A largely helical protein surface poses a mixed chemical problem: a binder must cover exposed nonpolar side chains while finding partners for the charged groups between them. The target here, an ABM domain-containing protein, presented such a site, with leucine, alanine and methionine set among glutamate, aspartate and arginine. The binder was an antibody Fv.

Target sequence: MILVVFEAVPTEIGRQTYLEHAAMLGPRLDGVDGFVSVERYENLARPGHLLSLSTWQDMAAVDAWRRDDGHRMAQAVGRSGVFADYRLRIATTLRDYGLNRRAEAPADAL

Starting binder: VH: EVQLVQSGAEVKKPGSSVKVSCKASGYTFTYGVIHWVRQAPGQGLEWIGYIIPEYDLTKYAQKFQGRVTLTSDKSTSTAYMELSSLRSEDTAVYYCARNRPGYFAMGVWGQGTTVTVSS VL: DIQMTQSPSSLSASVGDRVTITCRASEHVDFFLSWYQQKPGKVPKLLIYNADDLEEGVPSRFSGSGSGTDFTLTISSLQPEDVATYYCQHSHLGTYTFGQGTRLEIK

Residues were numbered sequentially along each chain, not by an antibody convention. Every structure was modelled, and every binding outcome was a prediction drawn from those models rather than a measurement. In each round, a script made one or more swaps in the template, the best design up to that point.

## Round 1

The binder bearing glycine in place of heavy-chain Tyr55 and glutamate in place of heavy-chain Gly102 was predicted to engage the target far less tightly than the template. Tyr55 had rested against target Leu19, while Gly102, in CDR-H3, had shared a backbone hydrogen bond with target Met24. No reliable pose emerged, but a side chain at 102 may have crowded that close approach.

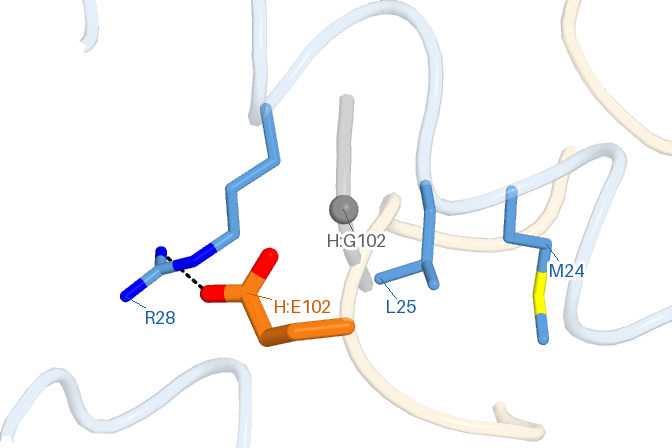
Glutamate (orange) in place of heavy-chain Gly102 (gray), with target Met24, Leu25 and Arg28 in blue. Here and below, any dashes link polar atoms that lie close in one sampled model; the discussion ignores those that don't recur across predictions.

## Round 2

With tryptophan in place of heavy-chain Tyr31 and glutamate in place of heavy-chain Ile52, engagement was expected to be severely impaired. The original residues had lain against target Pro27 and Glu20, respectively. The variant could not be placed confidently, though a carboxylate facing Glu20 would plausibly have been repelled.

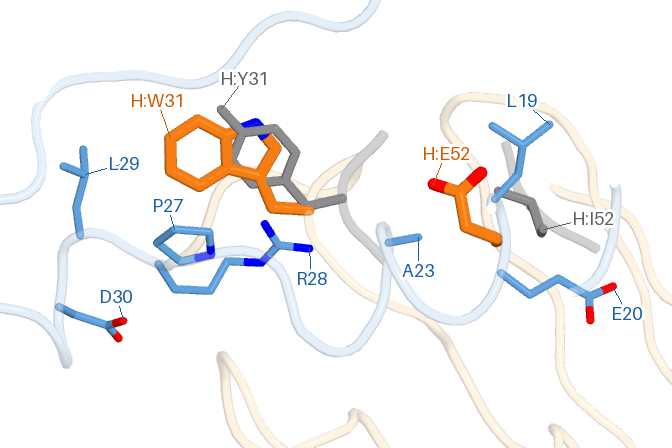
Tryptophan and glutamate in place of heavy-chain Tyr31 and Ile52, with target Glu20 and Pro27.

## Round 3

Phenylalanine in place of heavy-chain Tyr31, threonine in place of heavy-chain Tyr55 and histidine in place of light-chain Phe31 were together predicted to weaken binding. The tyrosines had touched target Pro27 and Leu19, and Phe31 had met target Arg72, Met73 and Ala76. The new geometry was uncertain, and no single swap could be blamed.

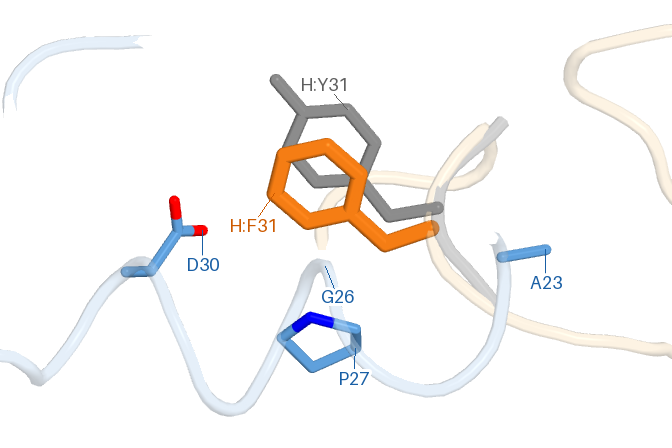
Phenylalanine in place of heavy-chain Tyr31, with target Gly26, Pro27 and Asp30.

## Round 4

For alanine in place of heavy-chain Pro101, methionine in place of heavy-chain Gly102 and isoleucine in place of light-chain Tyr96, the computed verdict was much worse binding. Pro101 had covered target Pro27 and Arg28, and Tyr96 had hydrogen-bonded to target Glu20. No dependable structure resulted, but isoleucine lacked the bonding hydroxyl, and losing the proline-glycine pair may have reshaped CDR-H3.

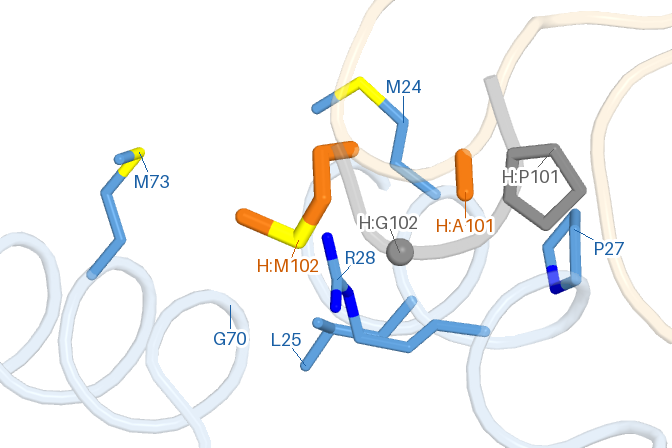
Alanine and methionine in place of heavy-chain Pro101 and Gly102, with target Met24, Pro27 and Arg28.

## Round 5

Relative to the template, arginine in place of heavy-chain Phe104, phenylalanine in place of light-chain Leu93 and threonine in place of light-chain Tyr96 made the modelled interaction weaker. Phe104 had nestled among target His21, Met24 and Met73, and Leu93 against target Ser80. The pose was unresolved; possible costs were a charge among the methionines and the loss of Tyr96's hydrogen bond.

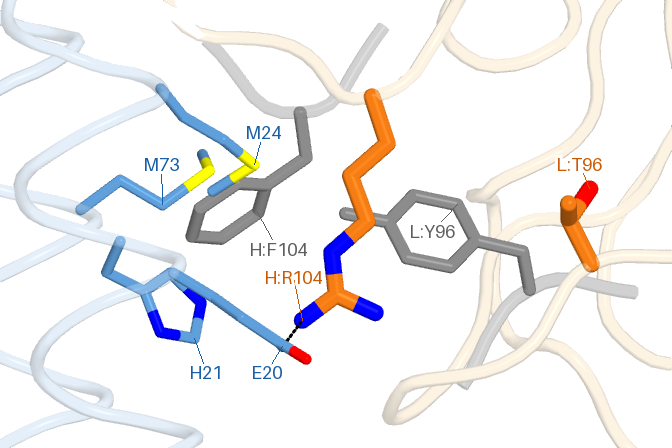
Arginine in place of heavy-chain Phe104 and threonine in place of light-chain Tyr96, with target Glu20, His21 and Met24.

## Round 6

Serine in place of heavy-chain His35, leucine in place of heavy-chain Tyr55 and tryptophan in place of light-chain Phe32 were jointly detrimental to predicted binding. His35 had made no persistent target contact, whereas Tyr55 had touched target Leu19, and Phe32 target Met73 and Ala76. Without a trustworthy model of the variant, the cause stayed open.

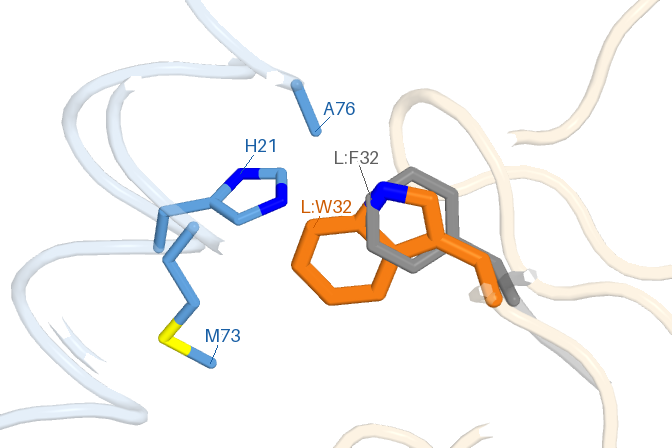
Tryptophan in place of light-chain Phe32, with target His21, Met73 and Ala76.

## Round 7

The binder bearing arginine in place of heavy-chain Tyr31 and isoleucine in place of heavy-chain Pro53 was predicted to engage more tightly than the template. In CDR-H1, arginine kept the contact with target Pro27, hydrogen-bonded to the backbone of target Gly26 and formed a salt bridge with target Asp30. Ile53 made no steady contact. Elsewhere, heavy-chain Ile52 took over target Leu19 from heavy-chain Leu57, and heavy-chain Tyr103 gained a hydrogen bond to target Asp69. Arginine's reach and charge offered a plausible explanation, although neither swap was tested alone. Both entered the template.

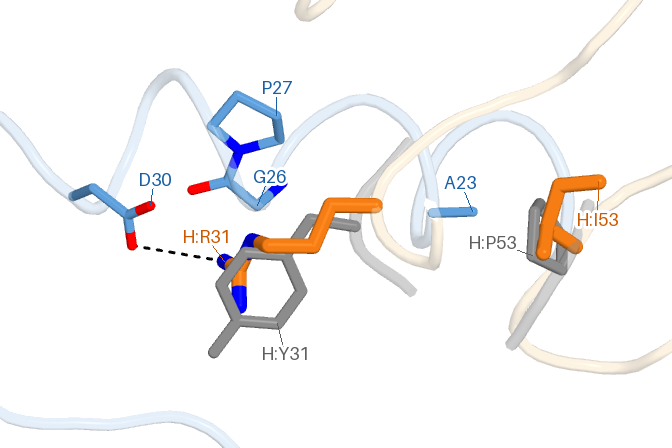
Arginine and isoleucine in place of heavy-chain Tyr31 and Pro53, with target Gly26, Pro27 and Asp30.

## Round 8

With glycine in place of light-chain Tyr96, engagement was expected to suffer greatly. This CDR-L3 tyrosine had both leaned on target Glu20 and hydrogen-bonded to it. The variant had no credible pose, but the lone swap showed that the position mattered, whether through its ring, its hydroxyl or its restraint of the loop.

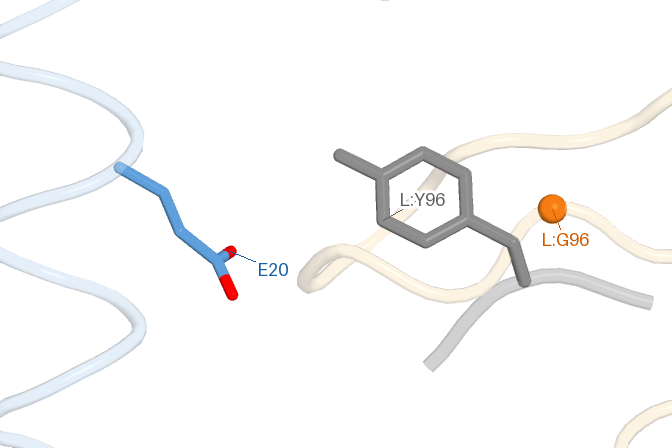
Glycine in place of light-chain Tyr96, with target Glu20.

## Round 9

Asparagine in place of heavy-chain Arg31 and lysine in place of heavy-chain Tyr103 were predicted to weaken binding sharply. Tyr103 had hydrogen-bonded to target Arg28 and Asp69. The new contacts could not be assigned, but neutral asparagine could not preserve the salt bridge to target Asp30, and lysine may have been repelled by Arg28.

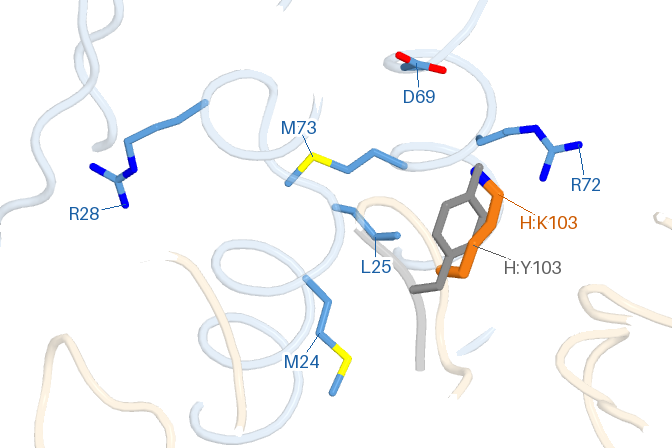
Lysine in place of heavy-chain Tyr103, with target Arg28, Asp69 and Met73.

## Round 10

For leucine in place of heavy-chain Tyr103, glycine in place of light-chain Asp30 and isoleucine in place of light-chain Phe31, the computed verdict was worse binding. Leucine lost the tyrosine's hydrogen bonds and only grazed target Met24 and Met73. Glycine gave up a salt bridge to target Arg79, and isoleucine held none of the phenylalanine's contacts. The cost could not be apportioned among them.

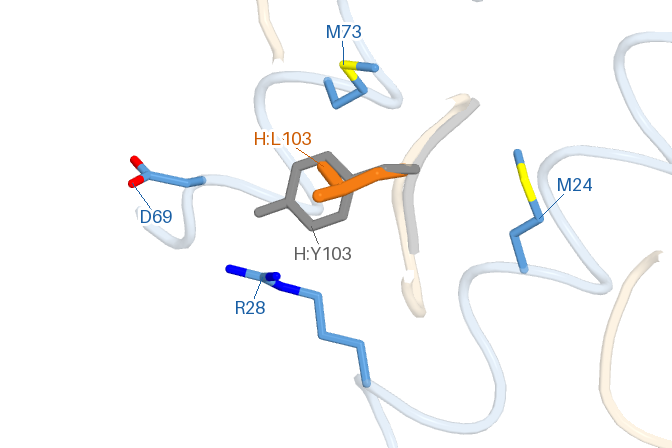
Leucine in place of heavy-chain Tyr103, with target Met24, Arg28, Asp69 and Met73.

## Round 11

Relative to the template, arginine in place of heavy-chain Tyr55, phenylalanine in place of heavy-chain Tyr103 and tyrosine in place of light-chain Phe32 made the modelled interaction far weaker. No convincing arrangement was found. Judged from the old contacts, the swaps brought charge toward target Leu19, removed a hydroxyl near target Arg28 and Asp69, and added one near the nonpolar target Ala76 and Val77.

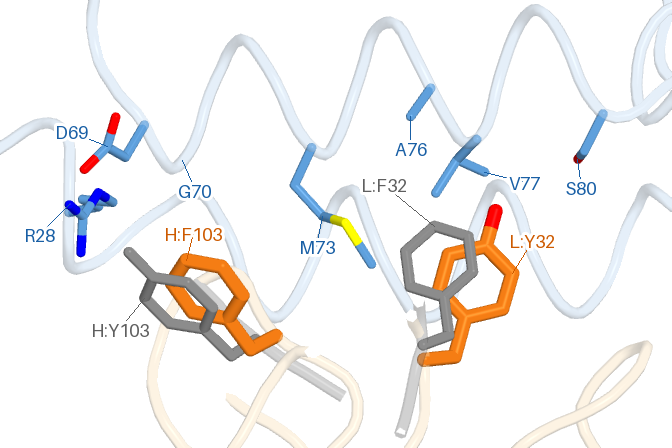
Phenylalanine in place of heavy-chain Tyr103 and tyrosine in place of light-chain Phe32, with target Arg28, Asp69, Ala76 and Val77.

## Round 12

Serine in place of heavy-chain Gly32 and phenylalanine in place of heavy-chain Tyr55 were roughly neutral for predicted binding. Serine lost a faint contact with target Ala23. Phenylalanine still lay against target Leu19, although heavy-chain Ile52 no longer did, and the tyrosine's hydroxyl appeared dispensable. The template was unchanged.

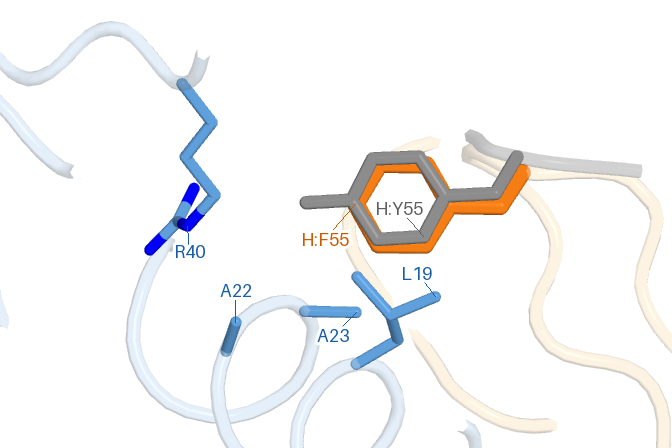
Phenylalanine in place of heavy-chain Tyr55, with target Leu19, Ala23 and Arg40.

## Round 13

The binder bearing isoleucine in place of heavy-chain Gly32 and serine in place of light-chain Leu93 was predicted to engage less tightly than the template. Gly32 had brushed target Ala23, and Leu93 had made a backbone hydrogen bond to target Thr17; neither replacement kept steady contact. Heavy-chain Tyr50 and Tyr55 gained hydrogen bonds to target Gln16 and Arg40, but these apparently did not offset further losses at target Asp69, Met73 and Ala76.

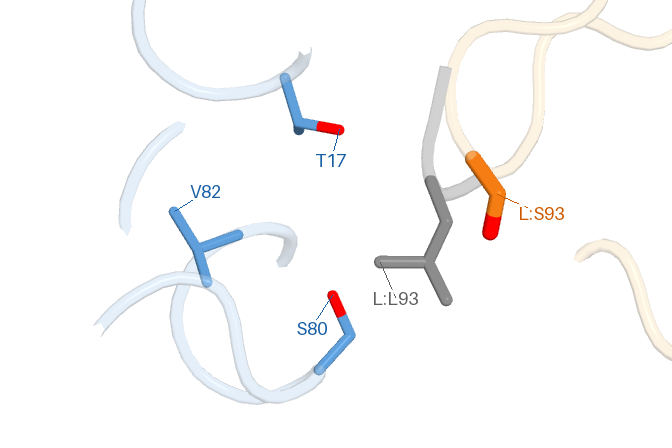
Serine in place of light-chain Leu93, with target Thr17, Ser80 and Val82.

## Round 14

With isoleucine in place of heavy-chain Val33, proline in place of heavy-chain Ile53 and alanine in place of heavy-chain Tyr55, engagement was expected to be enhanced. Valine had scarcely reached target Glu20 and Met24, whereas the longer isoleucine settled onto the nonpolar target Ala23 and Met24. The restored proline made no steady contact, and alanine only skimmed target Leu19. The pose shifted: heavy-chain Arg31 traded target Pro27 for Phe35, heavy-chain Ile52 traded target Leu19 for Ala23, and heavy-chain Tyr50 gained a hydrogen bond to target Gln16. More bulk at 33 and less at 55 may together have seated the binder better. All three swaps were carried forward.

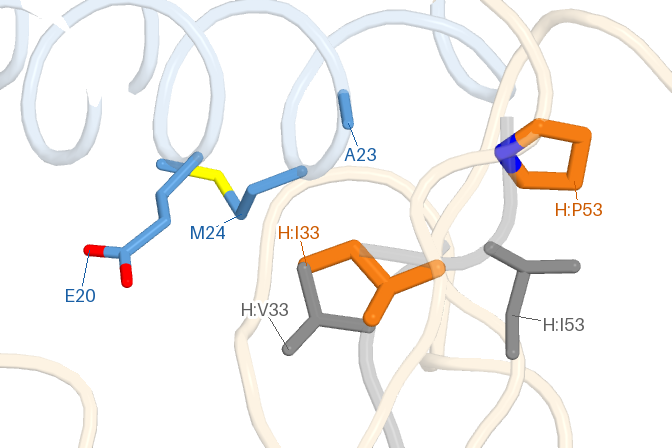
Isoleucine and proline in place of heavy-chain Val33 and Ile53, with target Glu20, Ala23 and Met24.

## Round 15

Tyrosine in place of heavy-chain Phe104 was predicted to weaken binding. The ring stayed on target His21 and Met24, reached Glu20 and added a hydrogen bond to His21, while heavy-chain Tyr103 regained bonds to target Arg28 and Asp69. These gains did not explain the result. The cost may have lain in desolvating the hydroxyl, or farther away, where heavy-chain Glu54 lost its salt bridge to target Arg40 and heavy-chain Arg31 left target Phe35.

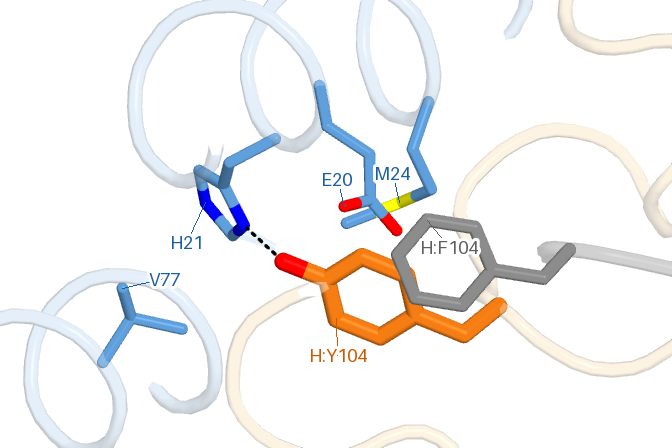
Tyrosine in place of heavy-chain Phe104, with target Glu20, His21 and Met24.

## Round 16

For leucine, proline and leucine in place of heavy-chain Asn99, Gly102 and Phe104, respectively, the computed verdict was much worse binding. All three had converged on target Met24, the first two by hydrogen bonds to its backbone. The complex was too uncertain to inspect, but proline, rigid and lacking an amide hydrogen, probably suited that arrangement poorly.

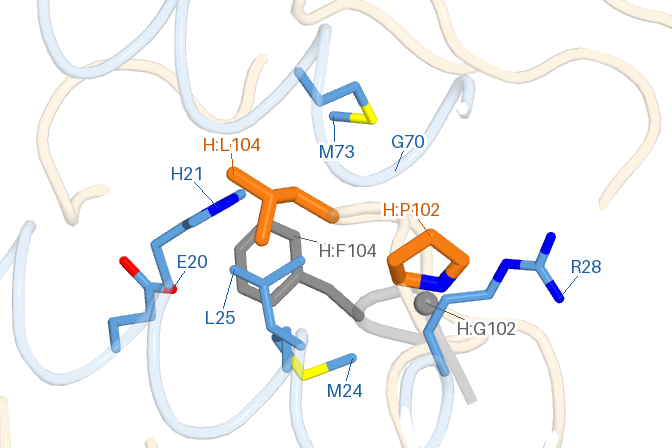
Proline and leucine in place of heavy-chain Gly102 and Phe104, with target His21 and Met24.

## Round 17

Relative to the template, histidine in place of heavy-chain Tyr50 and arginine in place of heavy-chain Leu57 made the modelled interaction far weaker. In CDR-H2, Tyr50 had hydrogen-bonded to target Gln16 and Glu20, and Leu57 had covered target Gln16 and Leu19. No firm pose was obtained; histidine may have fallen short of its partners, and arginine may have been too polar for Leu19.

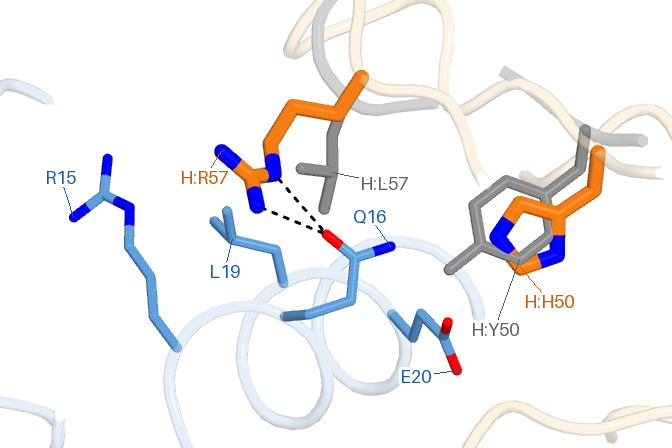
Histidine and arginine in place of heavy-chain Tyr50 and Leu57, with target Gln16, Leu19 and Glu20.

## Round 18

Glutamate in place of light-chain Phe31 was beneficial for predicted binding. The CDR-L1 phenylalanine had rested on target Met73, whereas glutamate found no lasting partner, so the contacts did not account for the gain. The swap was kept.

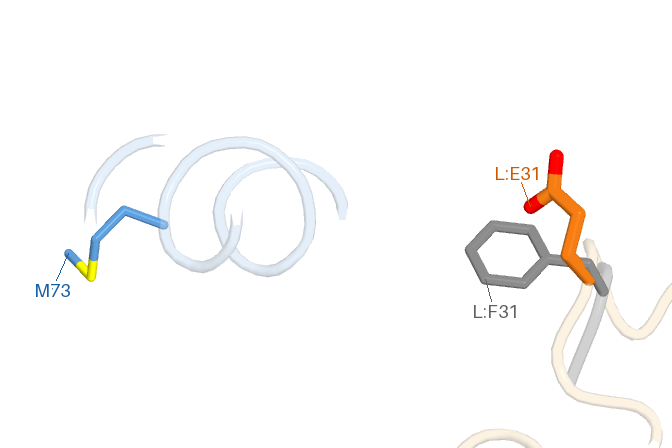
Glutamate in place of light-chain Phe31, with target Met73.

## The resulting design

The best design overall came from round 18: VH: EVQLVQSGAEVKKPGSSVKVSCKASGYTFTRGIIHWVRQAPGQGLEWIGYIIPEADLTKYAQKFQGRVTLTSDKSTSTAYMELSSLRSEDTAVYYCARNRPGYFAMGVWGQGTTVTVSS VL: DIQMTQSPSSLSASVGDRVTITCRASEHVDEFLSWYQQKPGKVPKLLIYNADDLEEGVPSRFSGSGSGTDFTLTISSLQPEDVATYYCQHSHLGTYTFGQGTRLEIK

It was predicted to bind far better than the starting binder, through a confidently modelled interface. It carried arginine, isoleucine and alanine in place of heavy-chain Tyr31, Val33 and Tyr55, and glutamate in place of light-chain Phe31.

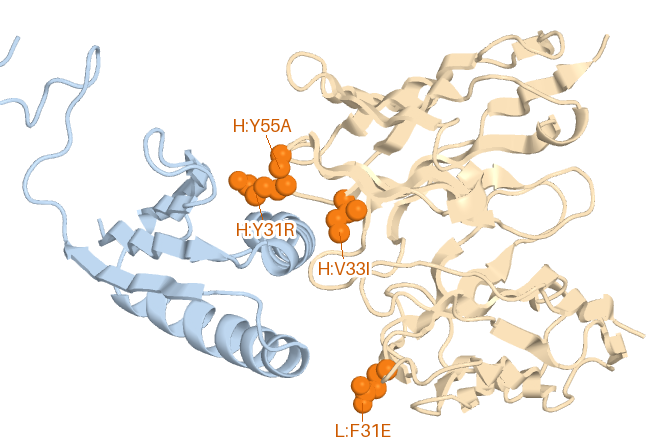
The final complex, with the target pale blue, the binder pale orange and the side chains that differ from the start as orange spheres.

The predictions favored a heavy-chain interface with a nonpolar center and polar anchors. At the center, heavy-chain Ile33, Ile52 and Phe104 covered the target helix around Ala23 and Met24, flanked by heavy-chain Leu57 on target Leu19 and heavy-chain Pro101 on target Pro27 and Arg28. The heavy-chain anchors were a long cation at 31 for target Asp30, a tyrosine at 50 for target Gln16 and Glu20, a carboxylate at 54 for target Arg40, and Asn99 and Gly102 for the backbone of target Met24.

Aromatic rings appeared unnecessary at heavy-chain 55 and light-chain 31. Single swaps argued against tyrosine at heavy-chain 104 and against glycine at light-chain 96, even though Tyr96 was not among the final contacts. Less certainly, since these changes came in combinations, the predictions disfavored replacing heavy-chain Gly102 or Tyr103, and putting charge at the nonpolar heavy-chain positions 52, 57 and 104.